Interviewer: What is the starting design, and how does it sit on its target?

The target, an HxlR-family transcriptional regulator from Alphaproteobacteria: MNVTNKTLLPECEVDLLLRKLMSKWTAHILWILLMHGEQRFGYLRKQLVYVSPKVLTDRLRMLEDEGYVVRTFVAQVPPKVSYRLSDRGAEIAKIVHQLVELAAELPDISRS

The starting design, an 83-residue minibinder: SSSEFKRILRELIPIIKNKNLSPRERAEEVLRILKEYARDGNPIVRFLARLLERVIESDDEEAAEKLLKLLLRLFEILIEEAN

Predicted complex (target, then binder):
Amino acid sequence: MNVTNKTLLPECEVDLLLRKLMSKWTAHILWILLMHGEQRFGYLRKQLVYVSPKVLTDRLRMLEDEGYVVRTFVAQVPPKVSYRLSDRGAEIAKIVHQLVELAAELPDISRS
Amino acid sequence: SSSEFKRILRELIPIIKNKNLSPRERAEEVLRILKEYARDGNPIVRFLARLLERVIESDDEEAAEKLLKLLLRLFEILIEEAN
């Protein structure tokens, strides 16, 4: 965030920050996994236009830590890592999707 | 698994179910509680608080009812998170 005074950093309360945390990246990851099933990191990255590897990794790690995504490692050459929704993650993905749709329908969403 | 977070969710569920309150009144009560928890917390909670603000401003009873129904399902799932 752009700040001119170090003692006044309201970043954690900024609506823009909240939009990024509940961003199309997180909702989009959940949607891709809900609709298309288990996906590799590379495929997720291609479907999430302009996402950096670090941002995608951080989002997938958060989702895994919360129990919404299961990471699968397949020992082969080369090694394969993939991600799928847990049962709980699928339920959350459906709810998040419906909440995002509701948000898109509301009158004050013109700046999305 | 913060016990404080689950305690807050347990407080919110009866509010959502309180048929003596209008959907707007229920949304306002849920919002007030969520805003205090949303500072550095779960990004889903922050998103929900903002959505509640928009629904309340719209004065759209159908949107409020739809949102409250979705929140009830979400909160029940989050409380069910296995201990």
């Amino acid at each position: 965030m752009n700040v001119t005074n170090k003692t006044l950093l309201p970043e954690c309360e900024v609506d823009l920050l909240l939009r990024k945390l509940m961003s199309k990246w997180t909702a989009h990851i959940l949607w891709i996994l809900l609709m298309h099933g288990e996906q590799r990191f590379g495929y997720l990255r291609k479907q999430l236009v302009y996402v950096s590897p670090k941002v995608l990794t951080d989002r997938l790690r958060m989702l895994e830590d919360e129990g919404y995504v299961v990471r699968t490692f397949v020992a082969q050459v080369p090694p394969k890592v993939s991600y799928r929704l847990s049962d709980r993650g699928a339920e959350i993905a459906k709810i998040v999707h419906q909440l995002v749709e509701l948000a898109a329908e509301l009158p004050d969403i013109s700046r999305s | 698994s913060s016990s404080e977070f689950k305690r807050i969710l347990r407080e919110l569920i009866p509010i959502i179910k309180n048929k003596n309150l209008s959907p707007r009144e229920r949304a306002e009560e849920v919002l007030r509680i969520l805003k205090e928890y949303a500072r550095d917390g779960n990004p889903i909670v922050r998103f929900l608080a903002r959505l509640l603000e928009r629904v309340i401003e719209s004065d759209d009873e159908e949107a409020a009812e739809k949102l409250l129904k979705l929140l009830l399902r979400l909160f029940e799932i989050l409380i069910e998170e296995a201990n």

Designer: It presents its third and fourth helices. Binder Phe47, Leu48, Leu51, Val55, Leu67, Leu70 and Leu74 cover a hydrophobic stretch of the target running from Ile95 through Leu99 to Leu106. At the edges, binder Arg50 and Glu81 form salt bridges with target Asp15 and Arg88. All structures and outcomes here are computed, not measured in the lab.

Interviewer: The first trial makes Arg50→Lys, Ser58→Ala, Ala63→Tyr and Glu81→Arg. That replaces both salt-bridging residues, plus two that graze target Leu106 and, for Ala63, Leu102. What would you expect this to do to binding?

Designer: Probably nothing, so the starting design remains the incumbent, our best so far. The pose shifts and both bridges go, while Tyr63 settles against target Leu102 and Leu106. Either the bridges matter little or the new packing offsets their loss.

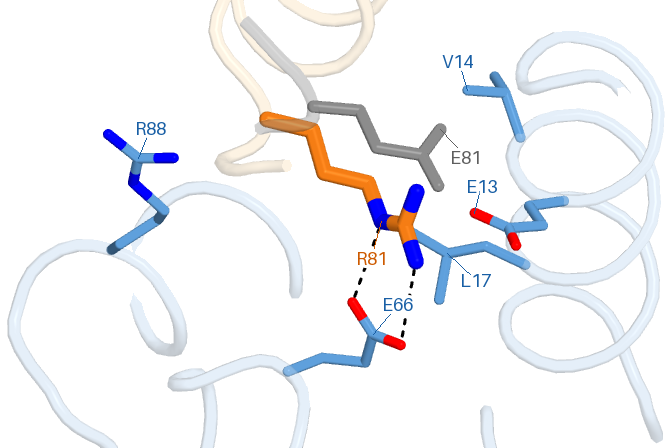
Glu81→Arg near target Glu66 and Arg88, with the old side chain gray, the new one orange and target residues blue. In every panel, a dashed line is a polar contact in that particular model; some don't hold up in repeat predictions, and the text doesn't count them.

Interviewer: Binder Leu48 rests on target Leu99, and Ile77 skims Arg88, Glu91, Ile92 and Ile95. Do Leu48→Lys and Ile77→Val weaken the interaction?

Designer: No, the predicted interaction is essentially unaffected, and neither is kept. In a shifted pose, Lys48 only brushes target Leu18, while Val77 meets Ile92 and makes a backbone hydrogen bond to Arg88. Binder Phe5 and Ile44 also reach target Leu18, so gains may balance losses.

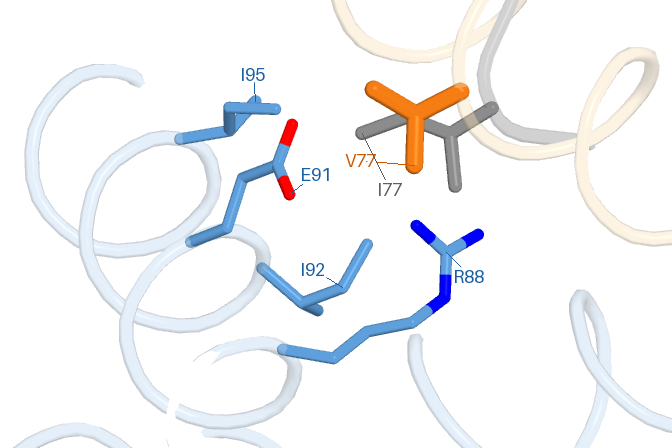
Ile77→Val beside target Arg88, Glu91, Ile92 and Ile95.

Interviewer: Binder Arg50 pairs with target Asp15, Arg54 lies on Leu106 and Asp108, and both are near the positive Arg19. What's the binding outcome of Arg50→Ala with Arg54→Lys?

Designer: No meaningful shift is predicted, and the incumbent stays. The binder repositions, Ala50 makes no lasting contact, and Lys54 keeps target Leu106 while hydrogen bonding to the Ala103 backbone. Relief from repulsion could compensate for the lost salt bridge.

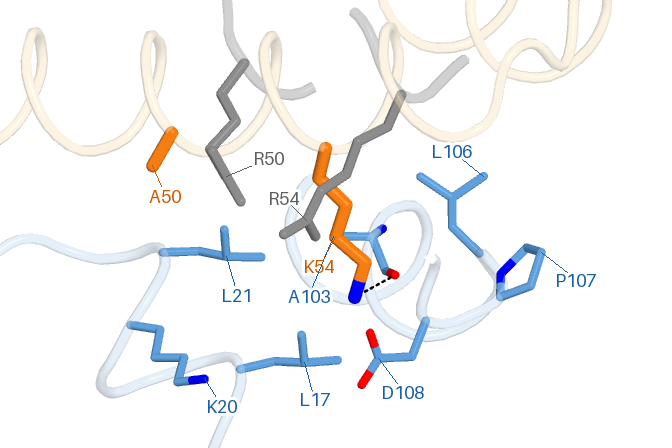
Arg54→Lys and Arg50→Ala, with target Leu21, Ala103, Leu106 and Asp108.

Interviewer: What does Glu81→Asp do to binding, given that Glu81 pairs with target Arg88?

Designer: Nothing notable; modelled binding holds steady, and the mutation is set aside. The pose moves, but Asp81 keeps the salt bridge, suggesting either acid can reach.

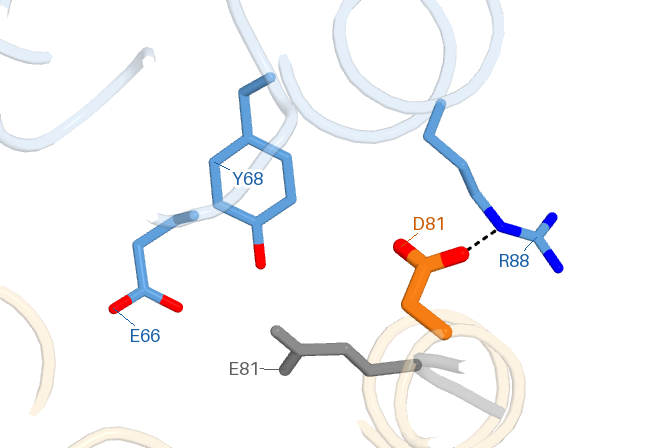
Glu81→Asp near target Glu66, Tyr68 and Arg88.

Interviewer: Next come Ile44→Val, Leu67→Asp, Leu70→His and Ile77→Val. Ile44 has no stable contact, Leu67 touches target Leu102, Leu70 touches Gln98 and Leu99, and Ile77 skims the Ile92 area. How does this variant fare against the incumbent?

Designer: It fares far worse in the prediction and is dropped. No reliable binding arrangement emerges, so there are no contacts to read. Putting charged or polar groups against hydrophobic surface is a plausible cause, since they shed water without gaining partners, but no mutation is isolated.

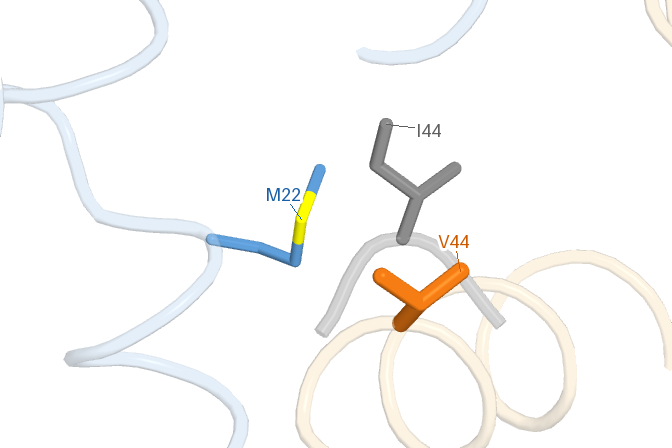
Ile44→Val near target Met22.

Interviewer: Binder Arg54 and Val55 lie on target Leu106, Leu74 on Ile95, and Ile77 lightly on Ile92 and its neighbors. So if I introduce Arg54→Phe, Val55→Tyr, Leu74→Phe and Ile77→Lys, does binding go down?

Designer: Yes, predicted binding drops sharply, and the incumbent stands. The model cannot place this binder with confidence. The aromatic rings may crowd the interface, or the lysine may sit badly near target Arg88.

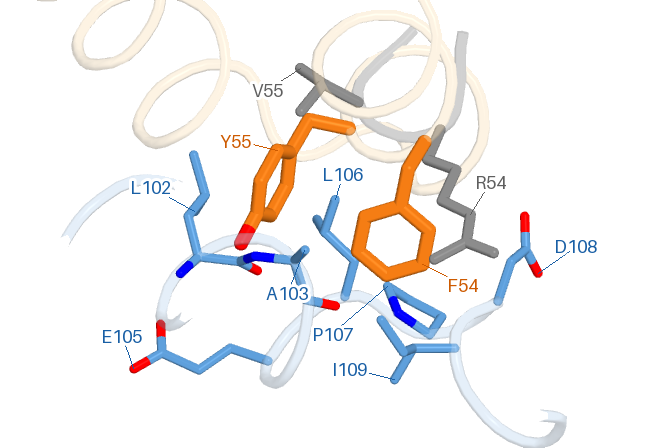
Arg54→Phe and Val55→Tyr near target Leu102, Ala103, Leu106 and Asp108.

Interviewer: What would you expect from Ile44→Val with Leu70→Arg? Ile44 has no regular partner, and Leu70 rests on target Gln98 and Leu99.

Designer: Probably weaker binding, so the pair is discarded. Again the placement is uncertain. A long, charged arginine seems a poor substitute for leucine against target Leu99, though the valine could contribute.

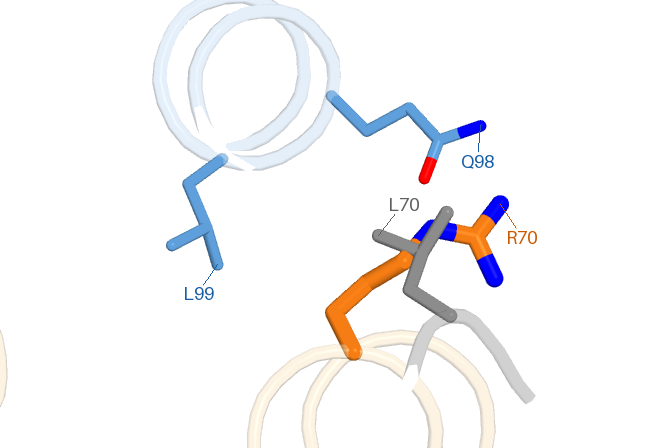
Leu70→Arg beside target Gln98 and Leu99.

Interviewer: At those same positions, do Ile44→Val and Leu70→Phe weaken the interaction?

Designer: Yes, the predicted interaction weakens greatly, with no trustworthy pose, and neither is kept. Phenylalanine is hydrophobic, so polarity alone cannot explain the losses with histidine, arginine and phenylalanine at 70. Leucine's size and shape may matter. However, all three variants also carry Ile44→Val, which could itself be responsible.

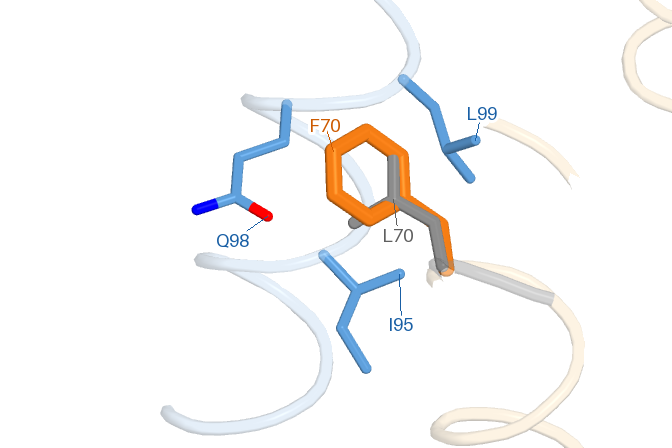
Leu70→Phe beside target Ile95, Gln98 and Leu99.

Interviewer: What's the binding outcome of Ile44→Met with Ile77→Val? Ile44 still lacks a partner, and Ile77 only skims the target around Ile92.

Designer: A predicted improvement, making this the new incumbent. Met44 reaches target Met22, and Val77 sits against Glu91 and Ile92. Flexible methionine may span a gap that isoleucine cannot, while the smaller valine may let its helix settle closer. Val77 brought no net gain alongside Lys48, but neither mutation is tested alone.

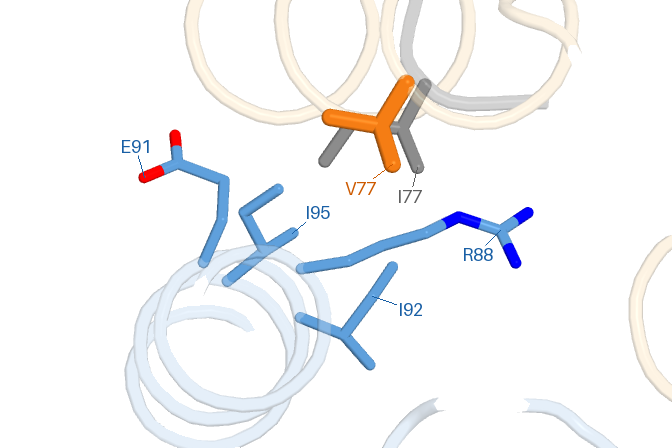
Ile77→Val among target Arg88, Glu91, Ile92 and Ile95.

Interviewer: In this incumbent, Asn42 and Pro43 make no lasting contact, Ser58 grazes target Ile109, and Lys66 touches Leu102 and pairs with Glu105. What do Asn42→Asp, Pro43→Glu, Ser58→Val and Lys66→Arg do to binding?

Designer: They strengthen predicted binding, and all four carry forward. Glu43 hydrogen bonds to target Ser23 and to the backbone of Ser23 and Lys24, which proline's side chain cannot do. Val58 meets target Pro107, Arg66 keeps the lysine's contacts, and Asp42 stays unengaged. Binder Leu70 and Leu74 also gain target Ile95 and Ile92, respectively. Better anchoring at the edges may explain the gain, though the credit cannot be divided.

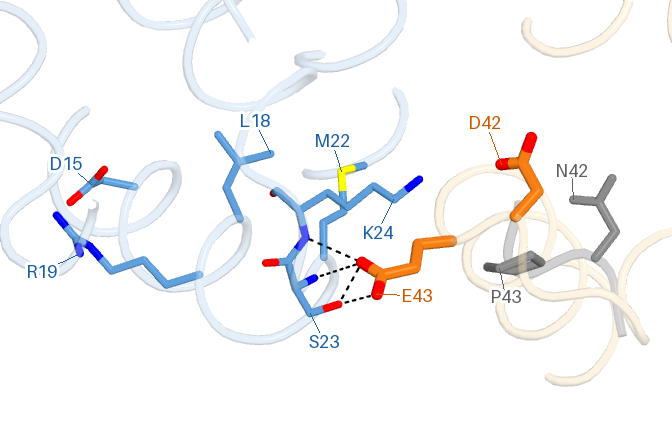
Pro43→Glu and Asn42→Asp near target Met22, Ser23 and Lys24.

Interviewer: Binder Arg73 has a salt bridge to target Glu91, a hydrogen bond to Gln98 and packing against Ile95. How does Arg73→Met compare with the incumbent?

Designer: It fares about equally in the model, so arginine stays. Met73 retains only the Ile95 contact, while binder Phe47 and Leu48 pick up target Ala103 and Leu99. The polar links appear replaceable, perhaps because packing compensates.

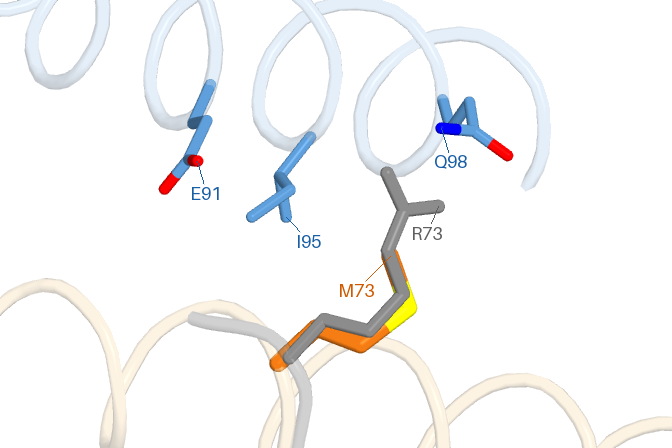
Arg73→Met beside target Glu91, Ile95 and Gln98.

Interviewer: Binder Leu78 only brushes target Tyr68 and Ile92. If I introduce Leu78→Met, does binding go down?

Designer: No, predicted binding goes up, and Met78 joins the incumbent. This mutation is isolated, yet it merely brushes the same residues plus target Arg88. The contacts don't explain the gain.

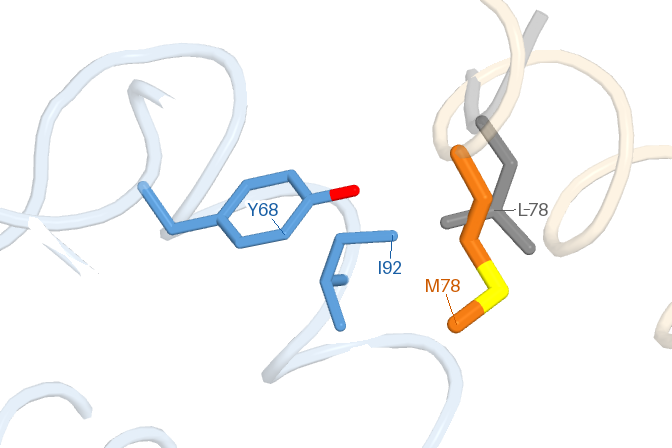
Leu78→Met near target Tyr68 and Ile92.

Interviewer: What would you expect from Ile79→Val and Ala82→Met? Ile79 has no stable contact, and Ala82 grazes target Glu66, Gly67 and Arg88.

Designer: Probably no change in binding, and neither is adopted. Val79 stays unengaged and Met82 just skims target Arg88. Elsewhere, binder Arg54 gains a salt bridge to target Asp108 and Phe47 reaches Val100, but binder Lys6 nears the like-charged Arg88. Both mutated positions look peripheral.

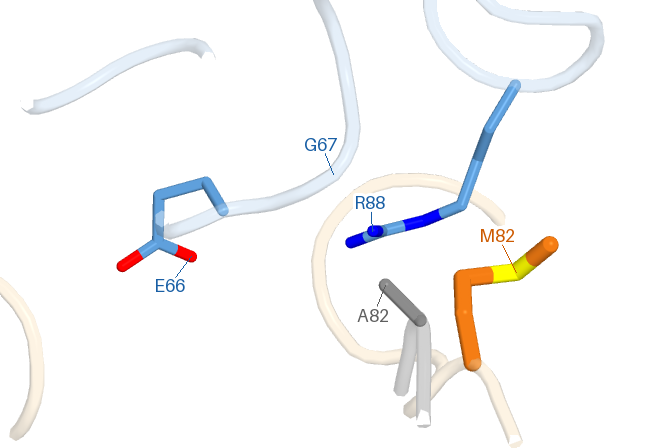
Ala82→Met near target Glu66, Gly67 and Arg88.

Interviewer: Binder Glu29 has no target partner, and Glu57 lies against target Ile109. Do Glu29→Met and Glu57→Gln weaken the interaction?

Designer: No, the modelled interaction is essentially unaffected, so the incumbent holds. Met29 finds no partner either, and Gln57 keeps the Ile109 contact, which apparently needs no negative charge.

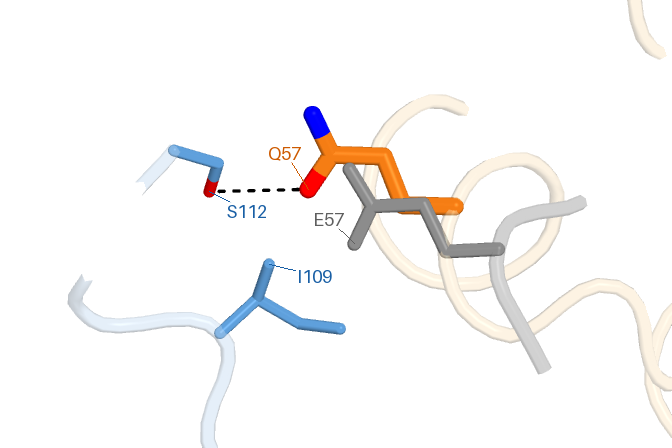
Glu57→Gln beside target Ile109 and Ser112.

Interviewer: What's the binding outcome of Glu57→Arg, reversing the charge next to target Ile109?

Designer: No meaningful predicted shift, and glutamate stays. Arg57 leaves Ile109 and only grazes target Arg111. With negative, neutral and positive residues all tolerated, this position probably contributes little.

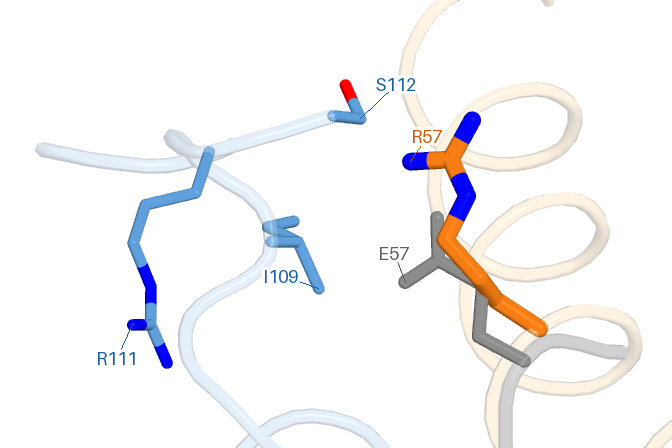
Glu57→Arg near target Ile109, Arg111 and Ser112.

Interviewer: Binder Lys6 skims target Glu66, Phe47 covers Leu21, Met22 and Leu99, Leu51 touches Leu99 and Ala103, and Glu80 makes a backbone hydrogen bond to Arg88. What do Lys6→Val, Phe47→Val, Leu51→Phe and Glu80→Ala do to binding?

Designer: They weaken predicted binding greatly and are dropped. The pose shifts, with Val47 on target Leu17, Leu18 and Leu21, and Phe51 spreading from Val14 and Leu18 across to Leu106. Val6 and Ala80 have no steady partners. Binder Glu43, Met44 and Arg54 lose their links to target Lys24, Met22 and Ala103. Moving the ring from 47 to 51 may pull the helix out of register, although the other mutations could contribute. Broader contact for one residue need not help the whole interface.

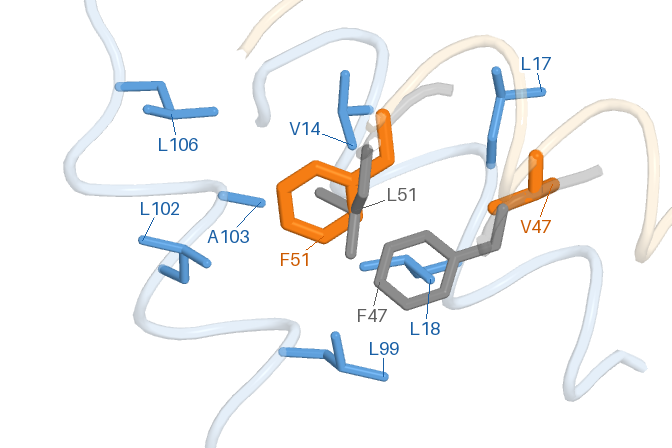
Leu51→Phe and Phe47→Val among target Leu17, Leu18, Leu99 and Ala103.

Interviewer: Binder Ile33, in the second helix, makes no stable target contact. How does Ile33→Tyr fare against the incumbent?

Designer: About equally, by prediction, so it is not kept. Tyr33 also stays clear of the target, which likely explains the result. Among minor rearrangements, binder Arg54 trades its hydrogen bond to target Ala103 for a salt bridge with Asp108.

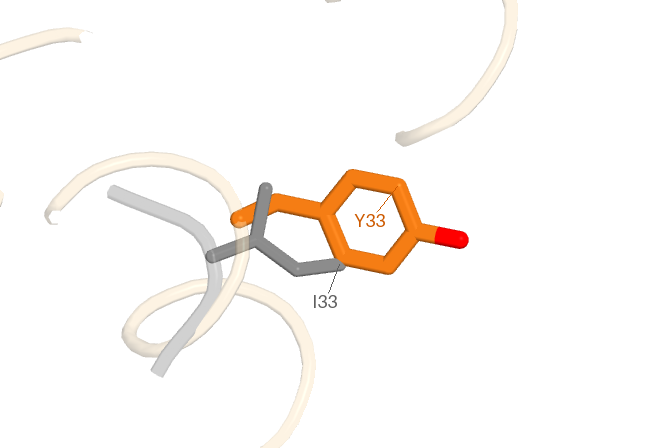
Ile33→Tyr, with no target residue close enough to draw.

Interviewer: Which design comes out best overall?

Designer: The one carrying Asn42→Asp, Pro43→Glu, Ile44→Met, Ser58→Val, Lys66→Arg, Ile77→Val and Leu78→Met. Its predicted binding is far better than the starting design's, and its interface is modelled with confidence.

Its sequence: SSSEFKRILRELIPIIKNKNLSPRERAEEVLRILKEYARDGDEMVRFLARLLERVIEVDDEEAAERLLKLLLRLFEVMIEEAN

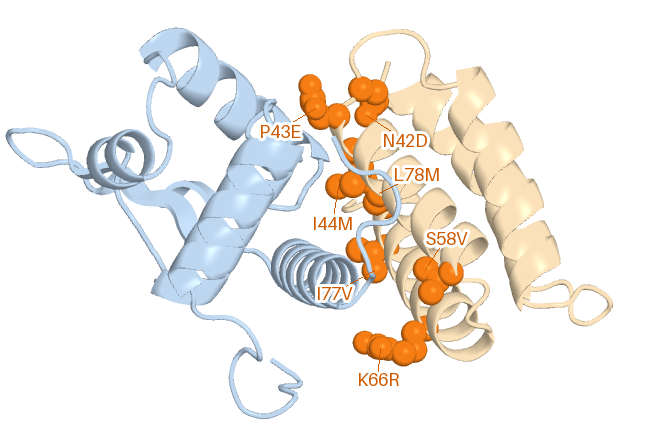
The whole final complex, with the target pale blue, the binder pale orange and side chains that differ from the start as orange spheres.

Interviewer: So what does this target want from a binder?

Designer: The predictions favor a closely fitted hydrophobic center. Binder Phe47 covers target Leu21, Met22 and Leu99, while leucines at 51, 67, 70 and 74, with Val55, follow the target from Ile92 to Leu106.

Around that center, they favor methionine at 44 against target Met22, glutamate at 43 by Lys24, and valines at 58 and 77 against Pro107 and Ile92. These arrived in groups, so their individual worth is uncertain. Methionine at 78 helps on its own, for no evident reason. Binder Arg54, Arg66 and Arg73 add polar links to target Ala103, Glu105 and Gln98, although the charges at 50, 57, 73 and 81 seem negotiable.

The predictions disfavor combinations that put charged, polar or bulkier aromatic residues in place of those central leucines, shrink Phe47, or put valine at 44. Keep the center's shape, and look for added contact along its edges.